Side-chain substitutions in a minibinder against an XdhC family protein

The target is an XdhC family protein from an Acidobacteriota bacterium.

Target sequence: MSLLTHTEIFQEIERSRLENRKVAVATIVTTAGSTPQRTGAKLVVYEDGRMLGTVGGGCVEADVWAEARQALSENRSRLCRFTLRDDPDVPPDEEGMICGGEMEVFIEVWGGKA

Starting binder sequence: PDELERVWAEDGFGDLSARQARTWLSLAREQLRPADDPSGFASPEAQRTARRVAEIFIRSLERLA

Predicted starting complex, target first:
């Protein structure tokens, strides 16, 4: 999946507002070390669990998706930190990434009513 | 110096009608308002980040309007 443009993001936010539904927009706001995507990459997660965009794929994207579903459920935006080596089962062949990558992902809930 | 702001400034918003710019500016400003209420955020850090993100969008969209 290619990176989302700002136009695509705001169109989805507009749509969610018109339909009186929530969406979560996950944005990588900080990176350190080697990460699968750069600062500014976005992922939209809908209340039914569908996704648009990407923050890098793999296990970290599944974790971001889960956090976004939780944010929607609680109607609370969250800032999450992910270490690419936060899974103790990460294979040793990633030794070239000893310092590892870290990213902060801001998950913002749009369209919700209190 | 915010890498997010720099990257998003380079990405831009593409071709944008005056109506779209106005609508999106309004949405960004609406998100700035909840940043004063901690109940919509899981942490104080999330609250501060929401404000930063909204201000970046507002700044970018104001340049287009």
């Amino acid at each position: 999946m290619s990176l989302l443009t700002h136009t695509e993001i705001f169109q989805e936010i507009e749509r969610s507002r018109l339909e009186n539904r929530k969406v979560a927009v996950a944005t990588i706001v900080t990176t350190a070390g080697s990460t699968p995507q750069r600062t500014g990459a976005k992922l939209v997660v809908y209340e039914d669990g569908r996704m648009l965009g990407t923050v890098g794929g793999g296990c970290v994207e599944a974790d971001v998706w889960a956090e976004a579903r939780q944010a929607l459920s609680e109607n609370r935006s969250r800032l999450c930190r992910f270490t690419l080596r936060d899974d103790p089962d990460v294979p040793p062949d990633e030794e070239g990434m000893i310092c590892g990558g870290e990213m902060e992902v801001f998950i913002e809930v749009w369209g919700g009513k209190a | 110096p915010d890498e997010l702001e720099r990257v998003w400034a380079e990405d831009g918003f593409g071709d944008l009608s005056a109506r779209q710019a106005r609508t999106w500016l309004s949405l960004a400003r609406e998100q700035l308002r909840p940043a004063d209420d901690p109940s919509g955020f899981a942490s104080p850090e999330a609250q501060r980040t929401a404000r930063r993100v909204a201000e970046i969008f507002i700044r970018s969209l104001e340049r287009l309007a």

All structures and binding effects described here are computed predictions, not measurements.

Problem: The starting binder is our first working design. Its Gln31, in helix 2, rests against target Glu108 and Trp110. Is Gln31Glu a gain or a loss for binding?

Solution: Seemingly neither; the prediction is a wash, and Gln31 stays. Glutamate keeps the Trp110 contact and leaves Glu108 for a salt bridge with target Arg17, which may be an even trade.

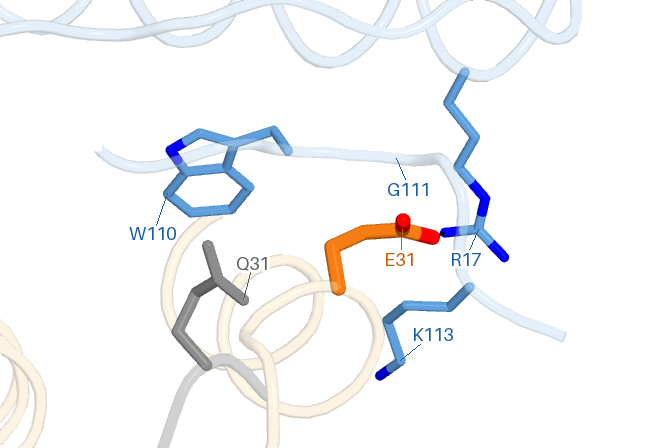
Gln31Glu near target Arg17 and Trp110, old binder overlaid on the new pose, with the old side chain gray, the new one orange and target residues blue. Each close-up shows one of several predicted models, with close polar atoms joined by dashes; the discussion ignores those that don't recur across predictions.

Problem: Binder Thr23, in helix 2, touches target Glu14. What is the call on Thr23His: keep, cut or indifferent?

Solution: Indifferent; predicted binding is flat, so Thr23 remains. Histidine adds a hydrogen bond to Glu14, perhaps worth little more than the bonds to water it replaces.

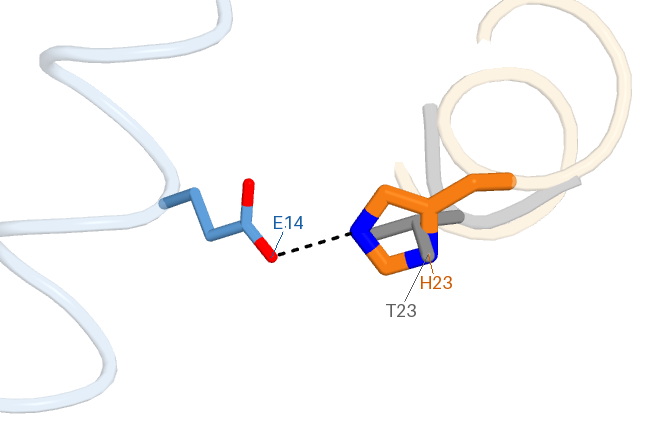
Thr23His beside target Glu14.

Problem: Binder Phe41, in the loop before helix 3, lies against target Ser77. Will the target be bound less tightly after Phe41Asn?

Solution: Yes, less tightly by prediction, so Phe41 stays. Asparagine only grazes target Leu79 and Cys80. The binder shifts, gaining contacts around target Phe10 while its Trp8 leaves target Thr27 and Gly40. The ring may help seat the whole binder.

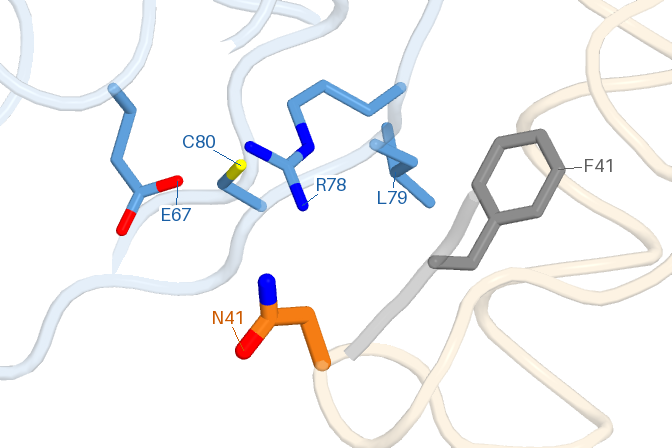
Phe41Asn near target Arg78, Leu79 and Cys80, with the old binder overlaid on the new pose.

Problem: In the same loop, binder Ser39 just brushes target Arg76. Is binding lower or higher after Ser39Val?

Solution: Neither; computed binding is essentially the same, and serine is retained. Valine finds no lasting target contact, suggesting that this side chain contributes little.

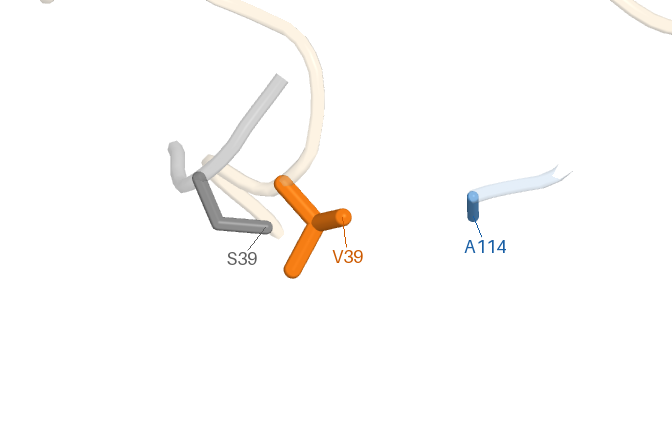
Ser39Val with target Ala114.

Problem: Binder loop residue Phe13 touches target His6 and hydrogen bonds to Thr7 through its backbone. In the other loop, binder Ala42 pairs backbones with target Ser77 and touches Arg78. Does Phe13Asn/Ala42Val bind more tightly than the working design?

Solution: No; predicted binding is far weaker, and the pair is dropped. No reliable pose emerges, so there are no contacts to interpret, and this design alone cannot apportion the blame.

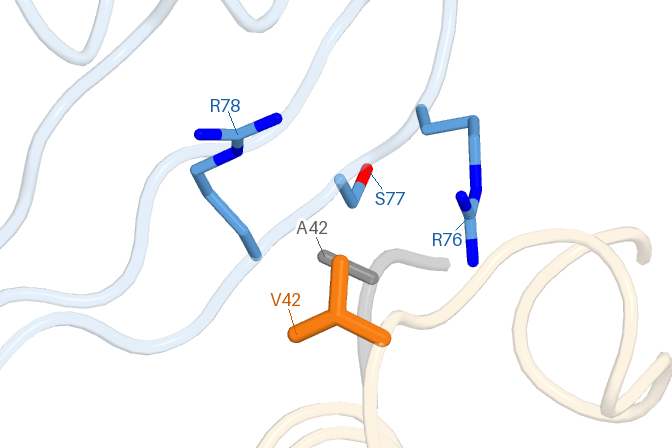
The Ala42Val substitution of the pair, with target Arg76, Ser77 and Arg78.

Problem: Back at binder Phe41, which leans on target Ser77, is Phe41Asp a gain or a loss?

Solution: A predicted loss, so phenylalanine stays. Aspartate holds no steady contact, the binder shifts, and its Trp8 again loses target Thr27 and Gly40. Since neutral asparagine does much the same, the missing ring is a likelier cause than the added charge.

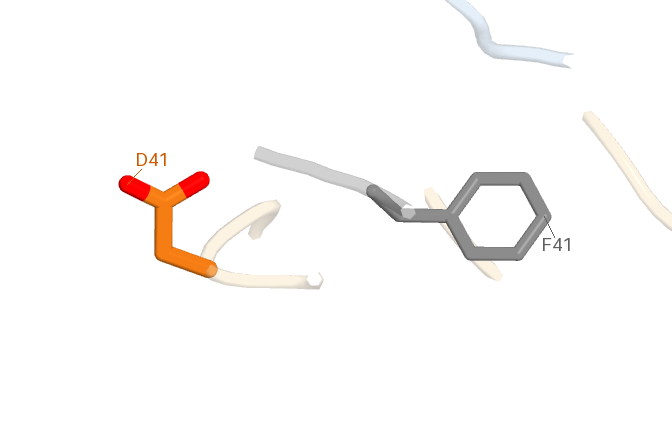
Phe41Asp, with the old binder overlaid on the new pose.

Problem: Binder Glu30, in helix 2, forms a salt bridge with target Arg17. Is Glu30Arg one to keep, one to cut, or indifferent?

Solution: Indifferent; modelled binding is flat, and Glu30 remains. The substitution puts two positive charges close together, so the contacts do not explain the tolerance. Water may screen the pair.

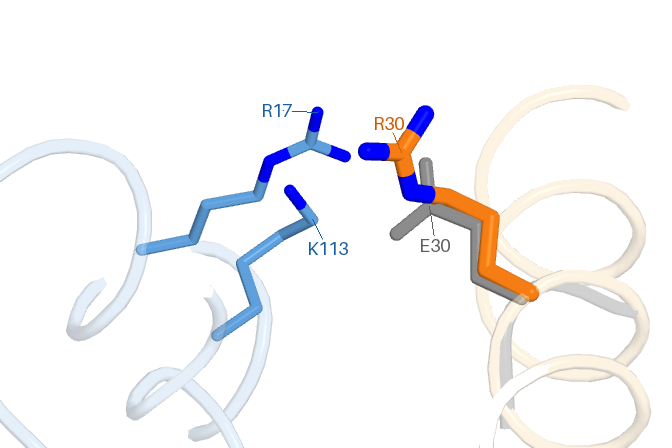
Glu30Arg near target Arg17 and Lys113.

Problem: Binder Trp24, in helix 2, sits against target Thr7 and Phe10 and hydrogen bonds to Glu14. Will the target be held less tightly after Trp24Tyr?

Solution: No, more tightly in the prediction, and Tyr24 enters the working design. Tyrosine keeps only the Phe10 contact. The smaller ring may fit more comfortably there, though the contacts alone do not account for the gain.

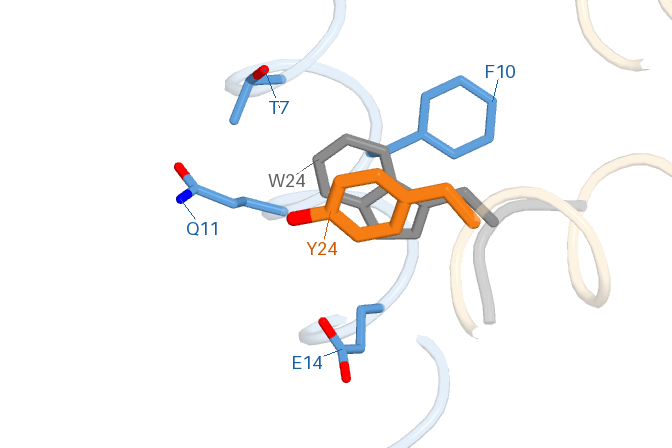
Trp24Tyr among target Thr7, Phe10, Gln11 and Glu14.

Problem: One turn along helix 2, binder Leu27 nestles against target Phe10, Glu14 and Arg17. Is binding lower or higher after Leu27Gln?

Solution: Far lower by prediction, so Leu27 stays. The variant cannot be placed on the target with confidence. Leucine probably supplies a central nonpolar contact, where a polar amide would shed water without finding good partners.

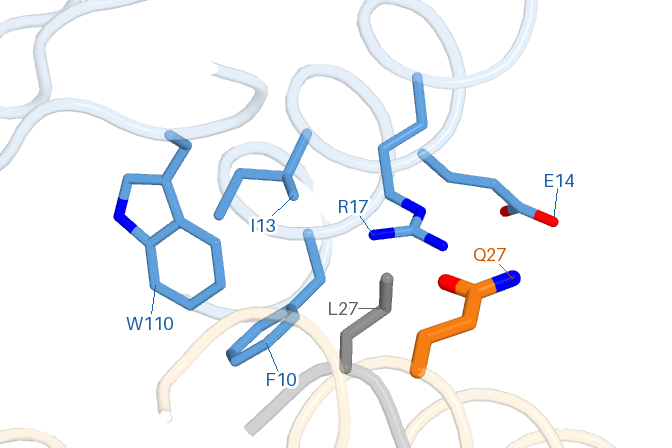
Leu27Gln overlaid on the earlier design's pose, with target Phe10, Ile13, Glu14 and Arg17.

Problem: Binder Phe13 now touches target His6 and Phe10, with its backbone bonded to Thr7. Does Phe13Thr bind more tightly than the working design?

Solution: No; computed binding is weaker, and Phe13 is retained. Threonine preserves the backbone bond but loses both packing contacts, which suggests that a short polar side chain cannot cover these two target rings.

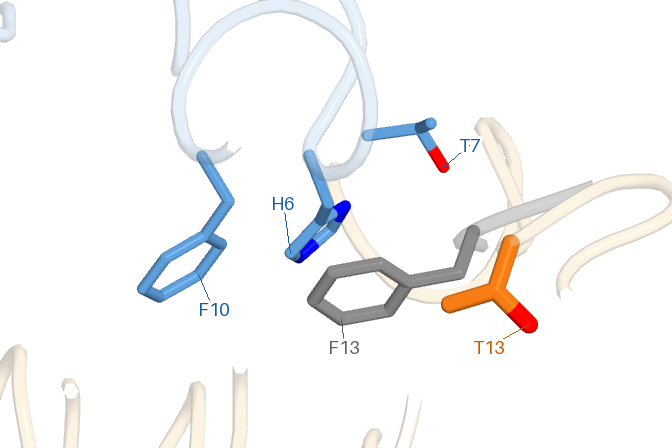
Phe13Thr beside target His6, Thr7 and Phe10.

Problem: Binder Gly40, in the loop before helix 3, shares a backbone hydrogen bond with target Ser77. Would you call Gly40Arg a gain or a loss?

Solution: A predicted gain, and Arg40 is carried forward. It keeps the Ser77 bond and adds packing and hydrogen bonds with target Asn75. Elsewhere, binder Trp8 gains target Val29 and Phe106, while binder Glu3 and Leu4 lose contacts. The new reach may help, or replacing flexible glycine may simply steady the loop.

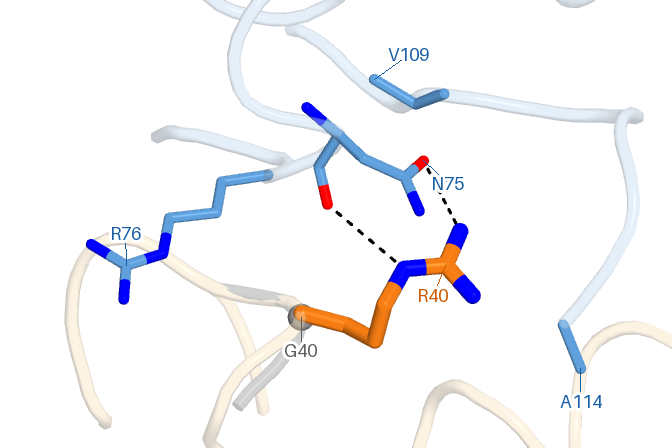
Gly40Arg near target Asn75, Arg76 and Val109.

Problem: Binder Val7, in helix 1, touches target Val29. What is the verdict on Val7Leu: keep, cut or indifferent?

Solution: Indifferent; expected binding is level, so Val7 stays. Leucine reaches target Thr39 as well, but binder Trp8 loses target His6 and binder Ala50 loses target Phe106. The changes plausibly cancel.

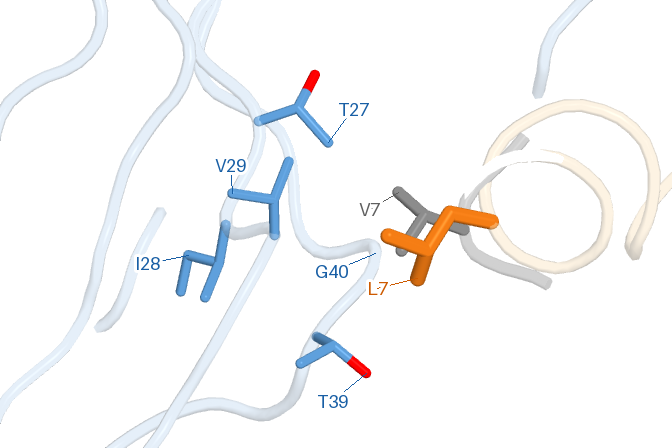
Val7Leu near target Thr27, Val29 and Thr39.

Problem: Binder Pro34, in helix 2, has no lasting contact with the target. Will the target be bound less tightly after Pro34Arg?

Solution: No, more tightly as modelled, and Arg34 joins the working design. It only skims target Asn75, to which binder Arg40 loses a hydrogen bond, while binder Gln31 gains contact with target Glu108. Removing proline may let the helix settle better, since the direct contact explains little.

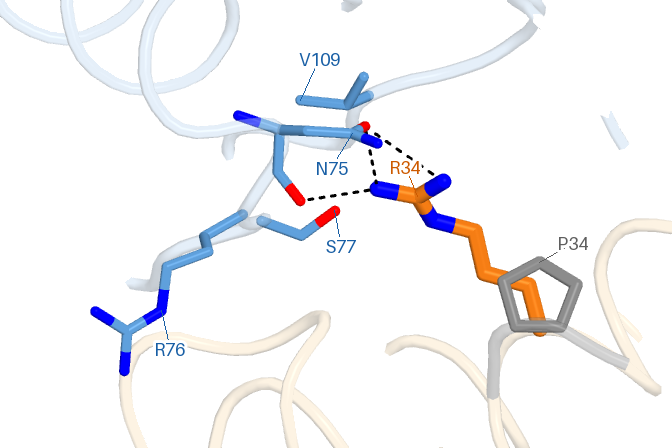
Pro34Arg with target Asn75, Arg76, Ser77 and Val109.

Problem: Binder Ala9, in helix 1, makes no steady target contact, and binder Glu45, in helix 3, scarcely reaches target Leu79. Is binding lower or higher after Ala9Gly/Glu45Lys?

Solution: Higher by prediction, and both are adopted. Gly9 remains out of contact. Lys45 lies against Leu79 and forms a salt bridge with target Glu104, despite target Arg81 nearby, and binder Arg19 gains a bridge to target Glu14. The lysine contacts offer a possible explanation, but neither substitution is tested alone.

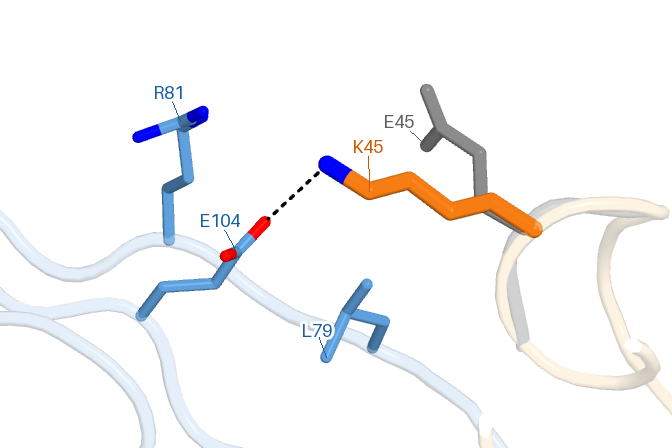
Glu45Lys among target Leu79, Arg81 and Glu104.

Problem: Binder Ala42 still pairs backbones with target Ser77 and touches Arg78. Does Ala42Val on its own bind more tightly than the working design?

Solution: No, predicted binding is essentially unchanged, and Ala42 stays. Valine preserves both contacts and adds target Arg76. This points to Phe13Asn as the likelier trouble in the earlier pair, although the surrounding binder has since changed.

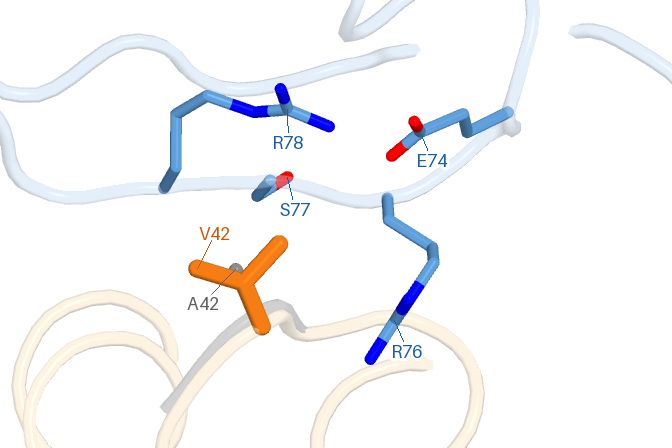
Ala42Val beside target Arg76, Ser77 and Arg78.

Problem: Binder Gln31 now rests on target Glu108 and Trp110, hydrogen bonding to Glu108 and the backbone of Val109. Is Gln31Tyr a gain or a loss?

Solution: A computed loss, so glutamine remains. Tyrosine keeps only Trp110, while binder Leu27 loses target Ile13 and binder Phe57 loses Trp110. Glutamate was tolerated earlier, so the site may prefer a slim polar side chain to a bulky ring.

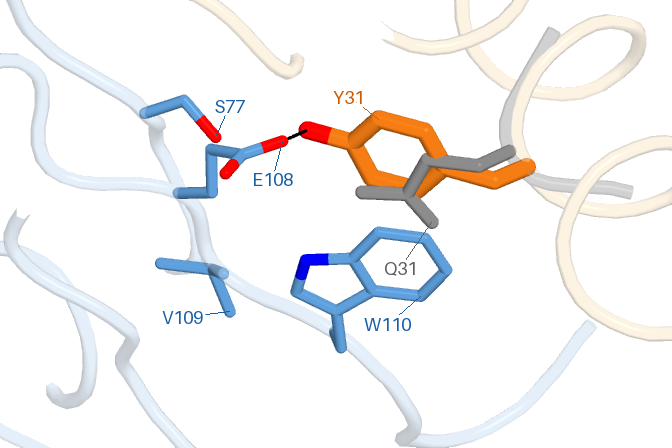
Gln31Tyr near target Glu108, Val109 and Trp110.

Problem: Binder Arg40 touches target Asn75 and maintains the backbone bond to Ser77. Keep, cut or indifferent for Arg40Gln?

Solution: Indifferent; predicted binding is flat, and Arg40 stays. Glutamine gives up Asn75 but holds the backbone bond. The earlier gain here may therefore owe more to replacing glycine than to arginine itself.

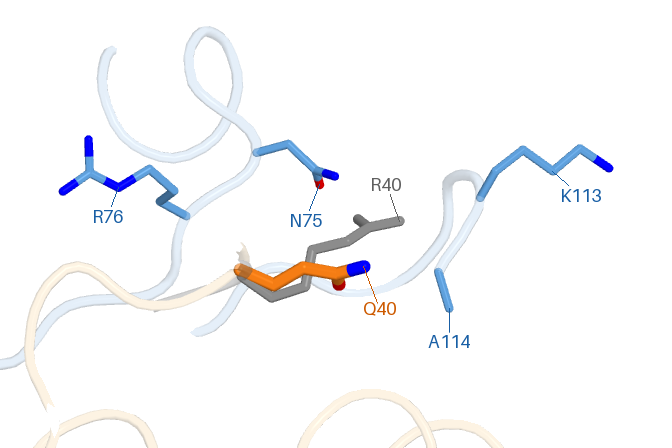
Arg40Gln with target Asn75, Arg76, Lys113 and Ala114.

The best design of the series carries Ala9Gly/Trp24Tyr/Pro34Arg/Gly40Arg/Glu45Lys. It is predicted to bind far better than the start, with a confidently modelled interface.

Final binder sequence: PDELERVWGEDGFGDLSARQARTYLSLAREQLRRADDPSRFASPKAQRTARRVAEIFIRSLERLA

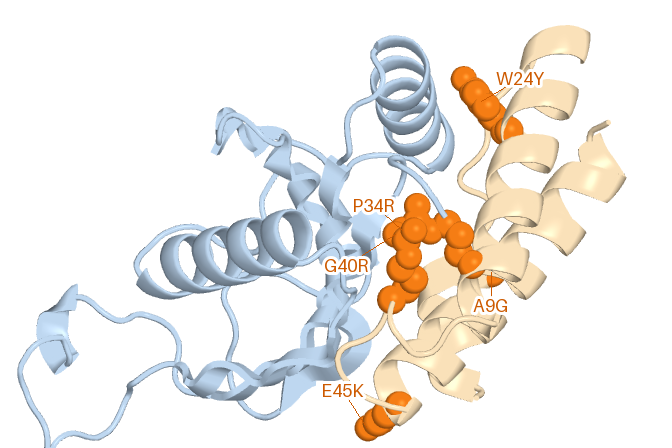
The whole final complex, with the target pale blue, the binder pale orange and side chains that differ from the start as orange spheres.

The predictions favor nonpolar cover for the target helix bearing His6, Phe10 and Ile13, supplied by binder Phe13, Tyr24, Leu27 and Phe57. Phenylalanine is preferred at 13, leucine at 27, and tyrosine over tryptophan at 24. On the target's strands, binder Trp8 covers Thr27, Val29 and Phe106, though it is never varied, and a slim polar residue at binder position 31 suits the site by target Glu108 and Trp110.

They also favor a binder loop that bonds to target Ser77 through the backbone at positions 40 and 42, with phenylalanine between them. Arginine or glutamine serves at 40, and alanine or valine at 42. Arginine is preferred to proline at binder position 34, and Lys45 facing target Glu104 is supported only in company with Gly9. The substitutions tried at binder positions 7, 23, 30 and 39 make little predicted difference. What the predictions disfavor is a bulky ring at 31 and polar replacements for the binder's Phe13, Leu27 or Phe41.